# A nanobody against Nucleolar protein 8

A leucine on one strand of Nucleolar protein 8 offered a hydrophobic foothold in a site otherwise rich in charged residues. A nanobody directed there was mutated stepwise, and each mutant was compared with the current lead, the best design up to that point. All structures were modelled, and every effect described comes from a computed score for the interface, not from measurement.

Target: MEKKKVSKRLYVGGLGHTVSKAELQERFGKFGRVLDVEIITRKDEQGNPTKTFAYITVSSSESDLRKCISILNKTKWGGRTLQIEFAKESFLHRIKTKK

Starting nanobody: QVQLQESGGGLVQPGGSLRLSCAASGLISSYPFIGWFRQAPGKEREFVAMITWRSGGTDYADSVKGRFTISRDNGKNTVYLQMDSLKPEDTAVYYCAARRRYNGYLLDATSYDSWGQGTQVTVSS

Folding the sequences together gives this model.
């Protein structure tokens, strides 16, 4: 076995709408190299934030990625509970190209 | 579909420097990862470095850490590989590659979907 890192995209829910890329990089970087952070905030008709989540791509061993989820999932952060899971692959590389 | 064009290869003495460029045209926004691989004669293509467009996250093969730096210019759709302290062991054809998938092994060339034609780097006296 190569002493290989895998890249895995994580779904991270339960975020406040003011969360920053730097905060996510710091927290998830303890488990591997953070390669990409995409923060998405959904809004209602009045433009008010309703849901914030992120896709975070981390390079690490598979065991450390499972440890990342085991340690961080369902923990409190900023009064909210994090929801973390491996993201589905085929849908997530697409840029918004349609309405 | 994306088209990749490498440039900047050449002959250099040990200890010298070169900068490779990879110009991307087409639908680069569908390829979050750009990387460099190299292939010496009689050897398999091996990973050198990668970068992501959105966040600029990087990773490197152990053999080049501290000597090579990957960077990007999103305005020009171009990725660069600055190669310093070159050694004869760095002699190879260098390929730029683009990858659609977020998941996979970083060092695995089969994870990359689009490839340039390569540029020769020769480190010799």
């Amino acid at each position: 076995m190569e002493k290989k890192k895998v890249s895995k995209r994580l779904y991270v829910g339960g975020l406040g709408h003011t969360v920053s890329k730097a905060e996510l990089q710091e927290r998830f970087g303890k488990f591997g190299r953070v390669l990409d952070v995409e923060i998405i905030t959904r809004k209602d008709e009045q433009g008010n934030p309703t849901k914030t989540f992120a896709y975070i791509t981390v390079s690490s061993s598979e065991s450390d990625l499972r440890k990342c989820i085991s340690i961080l999932n369902k923990t409190k952060w900023g009064g909210r509970t994090l929801q973390i899971e491996f993201a589905k692959e085929s849908f997530l590389h697409r840029i918004k190209t349609k309405k | 579909q994306v088209q990749l064009q490498e440039s900047g290869g050449g002959l250099v003495q040990p200890g010298g420097s070169l900068r490779l460029s990879c110009a991307a045209s087409g639908l680069i926004s569908s390829y979050p990862f750009i990387g460099w691989f190299r292939q010496a004669p009689g050897k398999e293509r091996e990973f050198v470095a990668m970068i992501t467009w959105r966040s600029g996250g990087t990773d490197y093969a152990d053999s080049v850490k501290g000597r090579f730096t990957i960077s990007r210019d999103n305005g020009k759709n171009t990725v660069y590989l600055q190669m310093d302290s070159l050694k004869p062991e760095d002699t190879a054809v260098y390929y730029c590659a683009a990858r659609r998938r977020y998941n996979g092994y970083l060092l695995d060339a089969t994870s990359y979907d689009s490839w340039g034609q390569g540029t020769q780097v020769t480190v010799s006296s």

Numbering is sequential along each chain, without an antibody scheme. Initially, binder Phe33, Met50, Thr52 and Leu106 surrounded that leucine, target Leu35. CDR2 met the charged residues nearby, while CDR3 ran along target Lys4 to Arg9 and reached Glu89.

## The polar contacts of CDR2 and CDR3

With asparagine in place of both Ser55 (CDR2) and Arg100 (CDR3), predicted binding was sharply reduced. Asn55 kept serine's hydrogen bond to the backbone of target Val37 but lost the one to Asp36. Asn100 rested against target His93, which the arginine had only grazed. These modest shifts did not readily explain so large a drop.

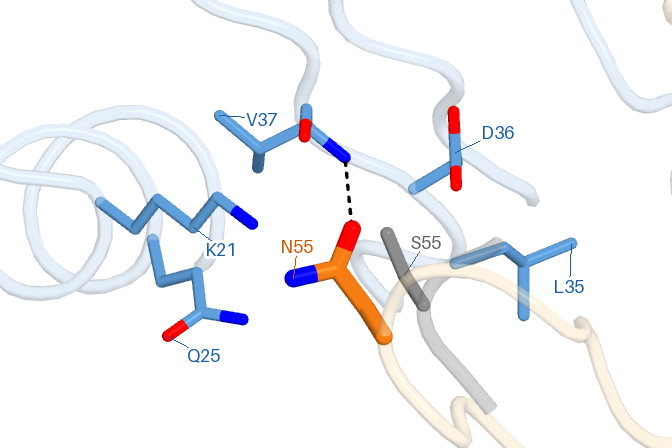
Asparagine in place of Ser55 near target Asp36 and Val37, with the old side chain gray, the new one orange and target residues blue. Dashes in these pictures mark polar contacts in a single prediction; the text follows the consensus of the predictions, so the two can differ.

Glycine in place of Asp59 (CDR2), with phenylalanine in place of Tyr102 (CDR3), was far inferior by the score. The mutant could not be placed reliably on the target. Asp59 had formed salt bridges with target Lys5 and Arg33, which glycine cannot do, and Tyr102 had lain against target Arg9, Thr57 and His93. Losing either the charge or the hydroxyl could have been responsible.

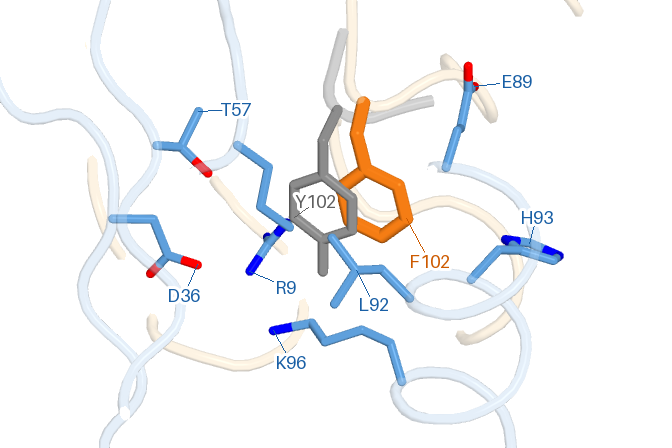
Phenylalanine in place of Tyr102, with target Arg9, Thr57, Glu89 and His93.

Valine in place of Ser29 (CDR1) and tyrosine in place of Asn103 (CDR3) made the modelled interface deteriorate badly. No dependable binding mode emerged. Ser29 had made no lasting contact, whereas Asn103 had hydrogen-bonded to target Glu89 and the Arg9 backbone. A bulky ring replacing that compact amide seemed the likelier cause.

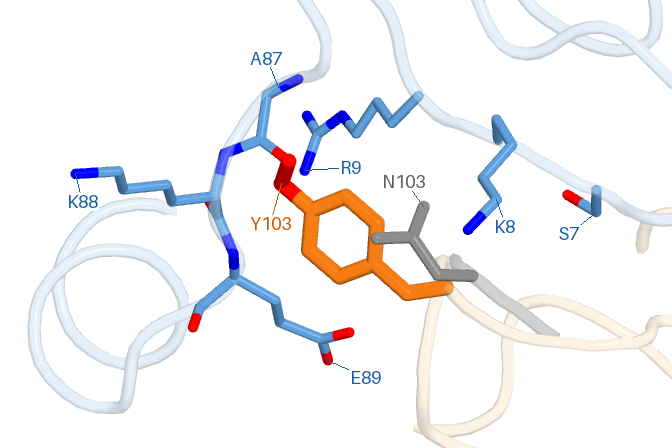
Tyrosine in place of Asn103, with target Lys8, Arg9 and Glu89.

## The target's N-terminal lysines

Predicted affinity increased with serine in place of Thr58 (CDR2) and asparagine in place of Leu107 (CDR3). Ser58 kept the backbone hydrogen bond to target Arg33. Leucine had simply leaned on target Lys4, but Asn107 hydrogen-bonded to the backbone of Lys3 and Lys5 and lay against Lys5. An amide plausibly suited this exposed main chain better. Both mutations were carried forward in the current lead.

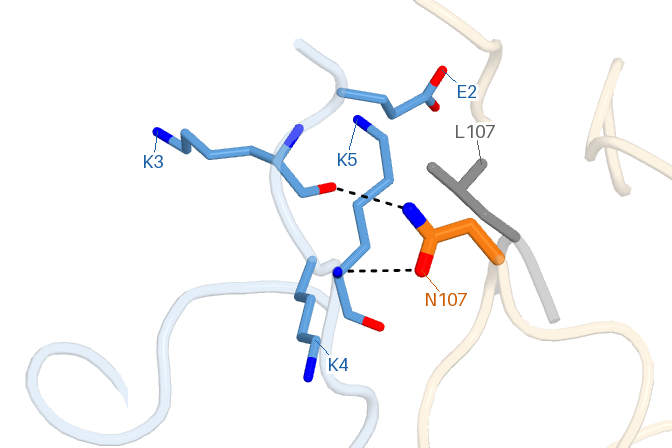
Asparagine in place of Leu107, beside target Lys3, Lys4 and Lys5.

## The Leu35 strand and its charged flanks

Arginine in place of Thr52 and histidine in place of Arg54, both in CDR2, greatly reduced predicted binding. The model found no convincing arrangement for the complex. Thr52 had sat against target Leu35 and hydrogen-bonded to its backbone, while Arg54 had paired with target Asp36 and Glu38. Crowding at the first position and loss of charge at the second were both plausible.

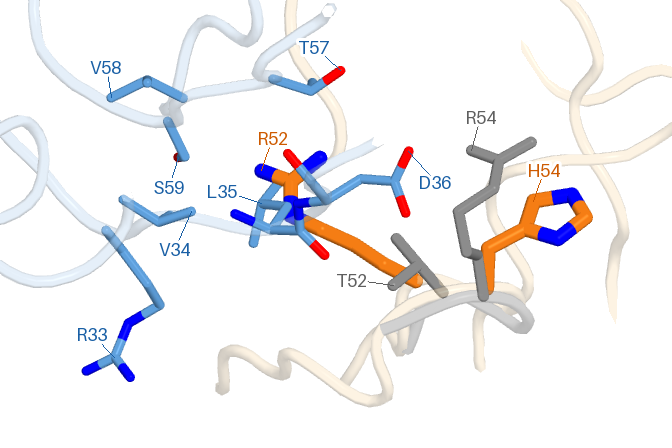
Arginine in place of Thr52 and histidine in place of Arg54, laid onto the earlier design's pose near target Leu35 and Asp36.

The modelled interface deteriorated with alanine in place of Arg54 and histidine in place of Asn107. Alanine gave up both salt bridges and only brushed target Asp36. Histidine lost the hydrogen bonds to the backbone of target Lys3 and Lys5. Two separate polar anchors disappeared together, so their shares of the loss were unknown.

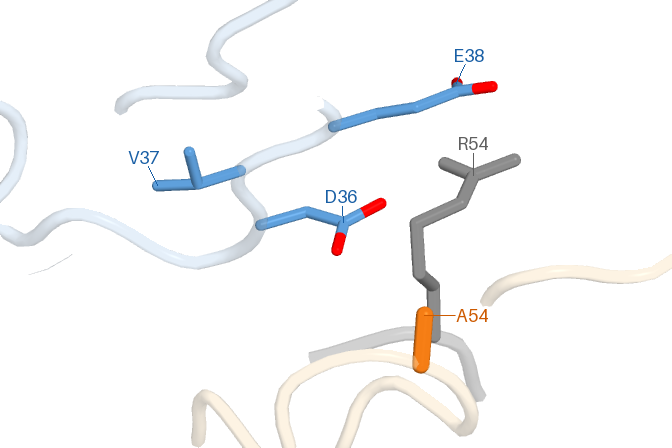
Alanine in place of Arg54, with target Asp36, Val37 and Glu38.

A mutant with glutamate in place of Asp59 and asparagine in place of Arg99 (CDR3) was inferior by the score. Glu59 still touched target Lys5 and Arg33 and hydrogen-bonded to target Ser59, but the salt bridges vanished despite the conserved charge. Asn99 lost arginine's hydrogen bond to target Ser7. Binder Arg54 also parted from target Glu38, and CDR2 lost hydrogen bonds to the target backbone, suggesting that the loop had shifted.

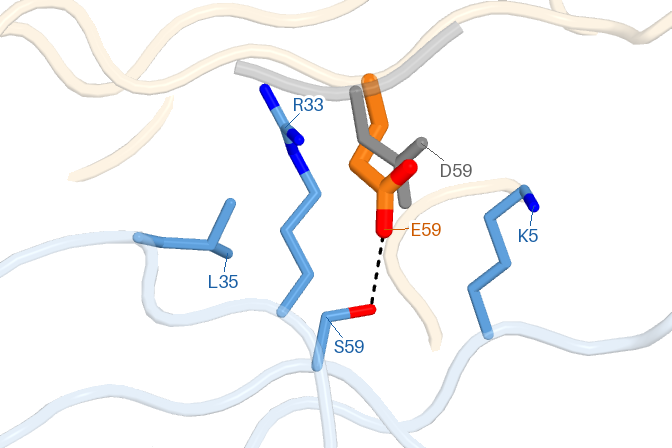
Glutamate in place of Asp59, among target Lys5, Arg33 and Ser59.

Arginine in place of Ser29 and lysine in place of Arg54 decreased predicted affinity. Position 29 again made no lasting contact. Lys54 paired with target Glu38 but not Asp36, perhaps because its single amine could not span both carboxylates as arginine's broad guanidinium group had. Elsewhere, binder Leu106 left target Leu35, and Asn107 lost its hold on target Lys5.

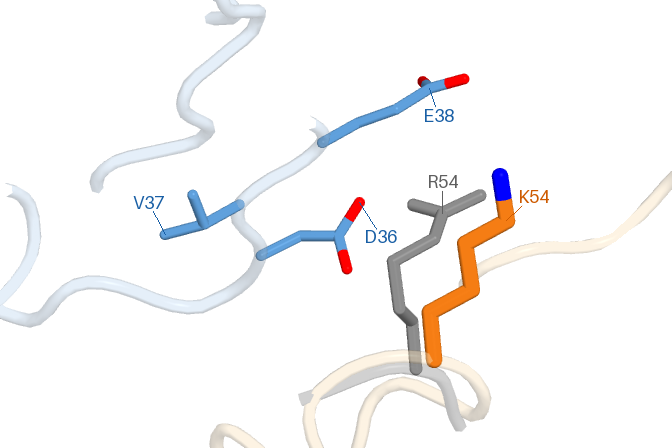
Lysine in place of Arg54, with target Asp36 and Glu38.

## CDR3 beside Arg9 and Glu89

Predicted binding fell steeply with phenylalanine in place of Arg101 and aspartate in place of Tyr102. Phe101 lost arginine's contact with target Glu89. Asp102 kept the backbone hydrogen bond to target Ser7 and the contact with Arg9, but no longer reached Thr57, and binder Gly104 lost a hydrogen bond to Ser7. Removing a positive charge and adding a negative one near target Glu89 may have been unfavorable, as may losing the ring at 102.

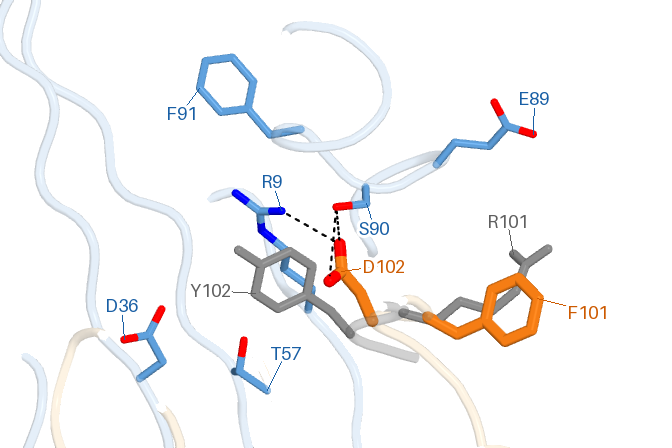
Phenylalanine in place of Arg101 and aspartate in place of Tyr102, near target Arg9, Thr57 and Glu89.

## The edge between strand and helix

With arginine in place of Ser30 (CDR1) and tyrosine in place of Ser55, the modelled interface improved. Neither residue at 30 engaged the target steadily. Tyr55 gave up serine's hydrogen bonds but spread across target Val34 to Val37, reaching the helix to touch Lys21 and hydrogen-bond to Gln25. That wider footprint probably explained the gain, although binder Arg101 left target Glu89. This mutant became the current lead.

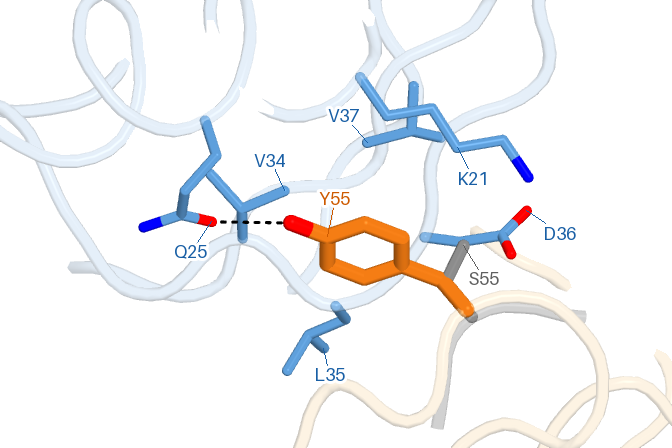
Tyrosine in place of Ser55, with target Lys21, Gln25 and Val34 to Val37.

## CDR3 along the Ser7 strand

Glycine in place of Asn103 and isoleucine in place of Leu106, both in CDR3, reduced predicted binding. Glycine lost the contact with target Lys8 and the hydrogen bond to the Arg9 backbone. Ile106 kept its main-chain pairing with target Lys5 but no longer touched Leu35. Binder Asp59 also lost contacts with target Lys5 and Ser59. As with tyrosine earlier, the result suggested a preference for the amide at 103, without isolating it.

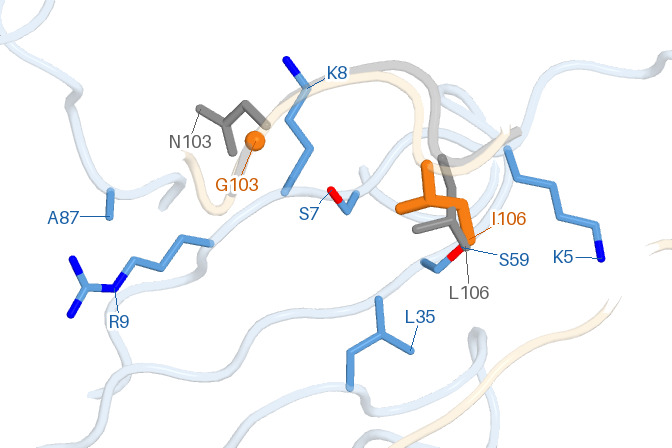
Glycine in place of Asn103 and isoleucine in place of Leu106, with target Lys5, Lys8, Arg9 and Leu35.

Alanine in place of Thr52, together with histidine in place of Tyr102, was superior by the score. Ala52 surrendered the hydrogen bond to the target Leu35 backbone and made only slight contact. His102 stayed against target Arg9, hydrogen-bonded to Thr57 and added a backbone hydrogen bond to Glu89, so a smaller polar ring may have fitted better. Binder Phe33 gained contact with target Thr57, while Asp59 lost its salt bridge to target Arg33 and Leu106 left target Leu35. Both mutations joined the current lead.

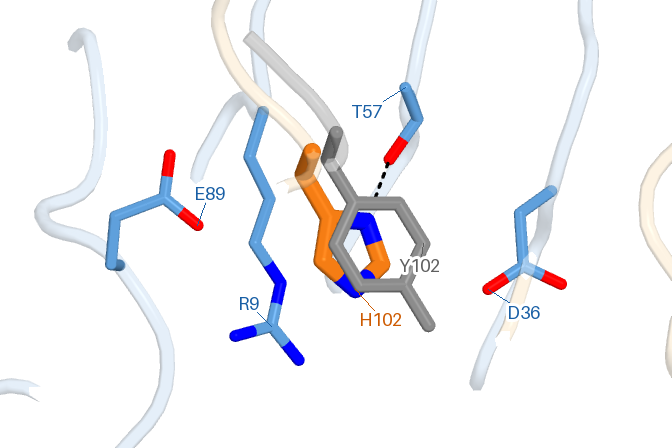
Histidine in place of Tyr102, with target Arg9, Thr57 and Glu89.

## The surface around Leu35 and Asp36

Predicted affinity decreased with tyrosine in place of Arg54 and histidine in place of Gly56, both in CDR2. Neither new ring held a contact, so nothing replaced the salt bridges to target Asp36 and Glu38. Binder Gly57 also lost its main-chain pairing with target Leu35, possibly because a side chain at 56 altered the turn.

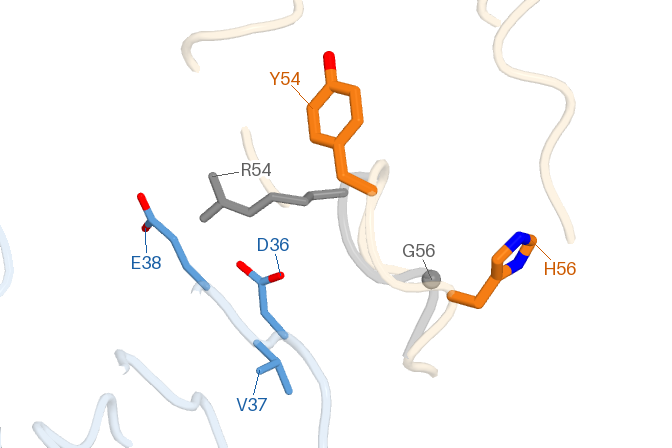
Tyrosine in place of Arg54 and histidine in place of Gly56, near target Asp36 and Glu38.

Leucine in place of Phe33 (CDR1) and threonine back in place of Ala52 made the modelled interface deteriorate. Thr52 regained its hydrogen bond to the target Leu35 backbone, but Leu33 lost the ring's contacts with target Leu35 and Thr57. The smaller side chain probably fell short of that surface, although undoing Ala52 could also have contributed.

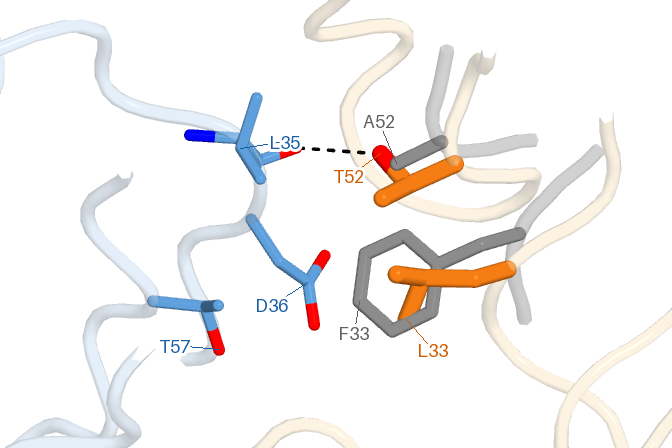
Leucine in place of Phe33 and threonine in place of Ala52, with target Leu35, Asp36 and Thr57.

Aspartate in place of Arg54 and glycine in place of Asp59 cut predicted binding severely. The complex could not be modelled with confidence. Asp54 would have brought a negative charge to target Asp36 and Glu38, and Gly59 removed the partner of target Lys5. Repulsion combined with lost attraction was a reasonable explanation.

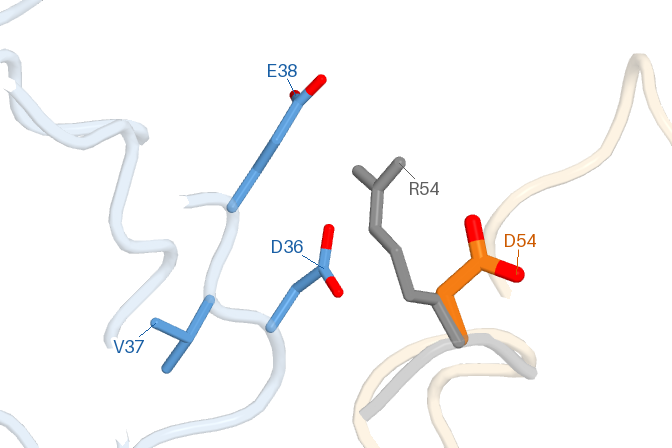
Aspartate in place of Arg54, laid onto the earlier design's pose beside target Asp36 and Glu38.

Tryptophan in place of Tyr55, with isoleucine in place of Gly104 (CDR3), was much inferior by the score. Trp55 still covered target Val34 to Val37 but lost the Gln25 hydrogen bond and the Lys21 contact. Ile104 kept its main-chain pairing with target Ser7 but lost glycine's other hydrogen bond to it. A branched side chain may have strained CDR3, and binder Leu106 also slipped off target Val6.

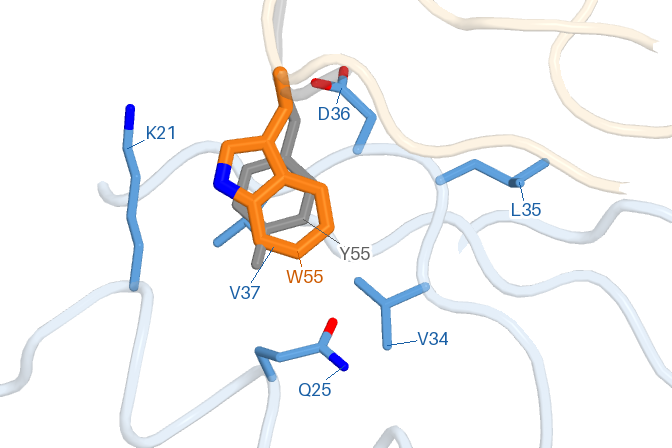
Tryptophan in place of Tyr55, with target Lys21, Gln25 and Val34 to Val37.

## The whole interface

The best design carried Arg30, Ala52, Tyr55, Ser58, His102 and Asn107. It was far superior to the starting nanobody by the score, and its interface was predicted with confidence.

Final nanobody: QVQLQESGGGLVQPGGSLRLSCAASGLISRYPFIGWFRQAPGKEREFVAMIAWRYGGSDYADSVKGRFTISRDNGKNTVYLQMDSLKPEDTAVYYCAARRRHNGYLNDATSYDSWGQGTQVTVSS

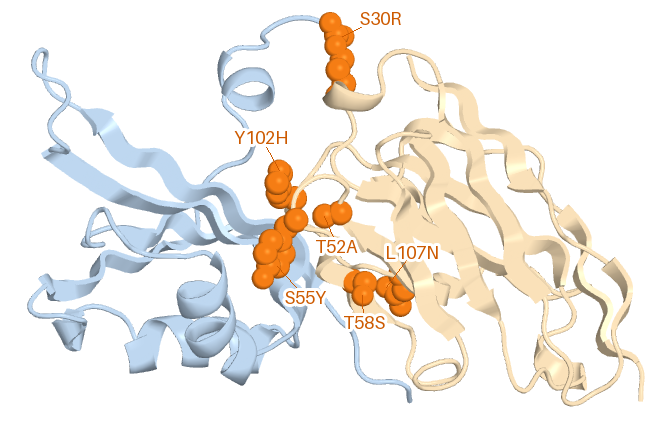
The whole final complex, with the target pale blue, the binder pale orange and side chains that differ from the start as orange spheres.

Because mutations came in pairs, single-position preferences remained inferences. The predictions favored covering target Leu35 with binder Phe33 and Met50, keeping position 52 small, and using tyrosine at 55 to span the strand and reach target Gln25. On the flanks, they favored arginine at 54 for target Asp36 and Glu38, and aspartate at 59 for target Lys5.

In CDR3, they favored main-chain hydrogen bonds to target Lys5 and Ser7, with glycine at 104 and leucine at 106. Polar side chains completed that side: arginine at 99 for target Ser7, histidine at 102 for target Thr57, asparagine at 103 for target Arg9 and Glu89, and probably asparagine at 107.

The changes to avoid, according to the predictions, were replacing Arg54 or Asp59 even with the same charge, putting an acid at 54 or 102, shrinking Phe33, and adding bulk at 52, 56, 103 or 104.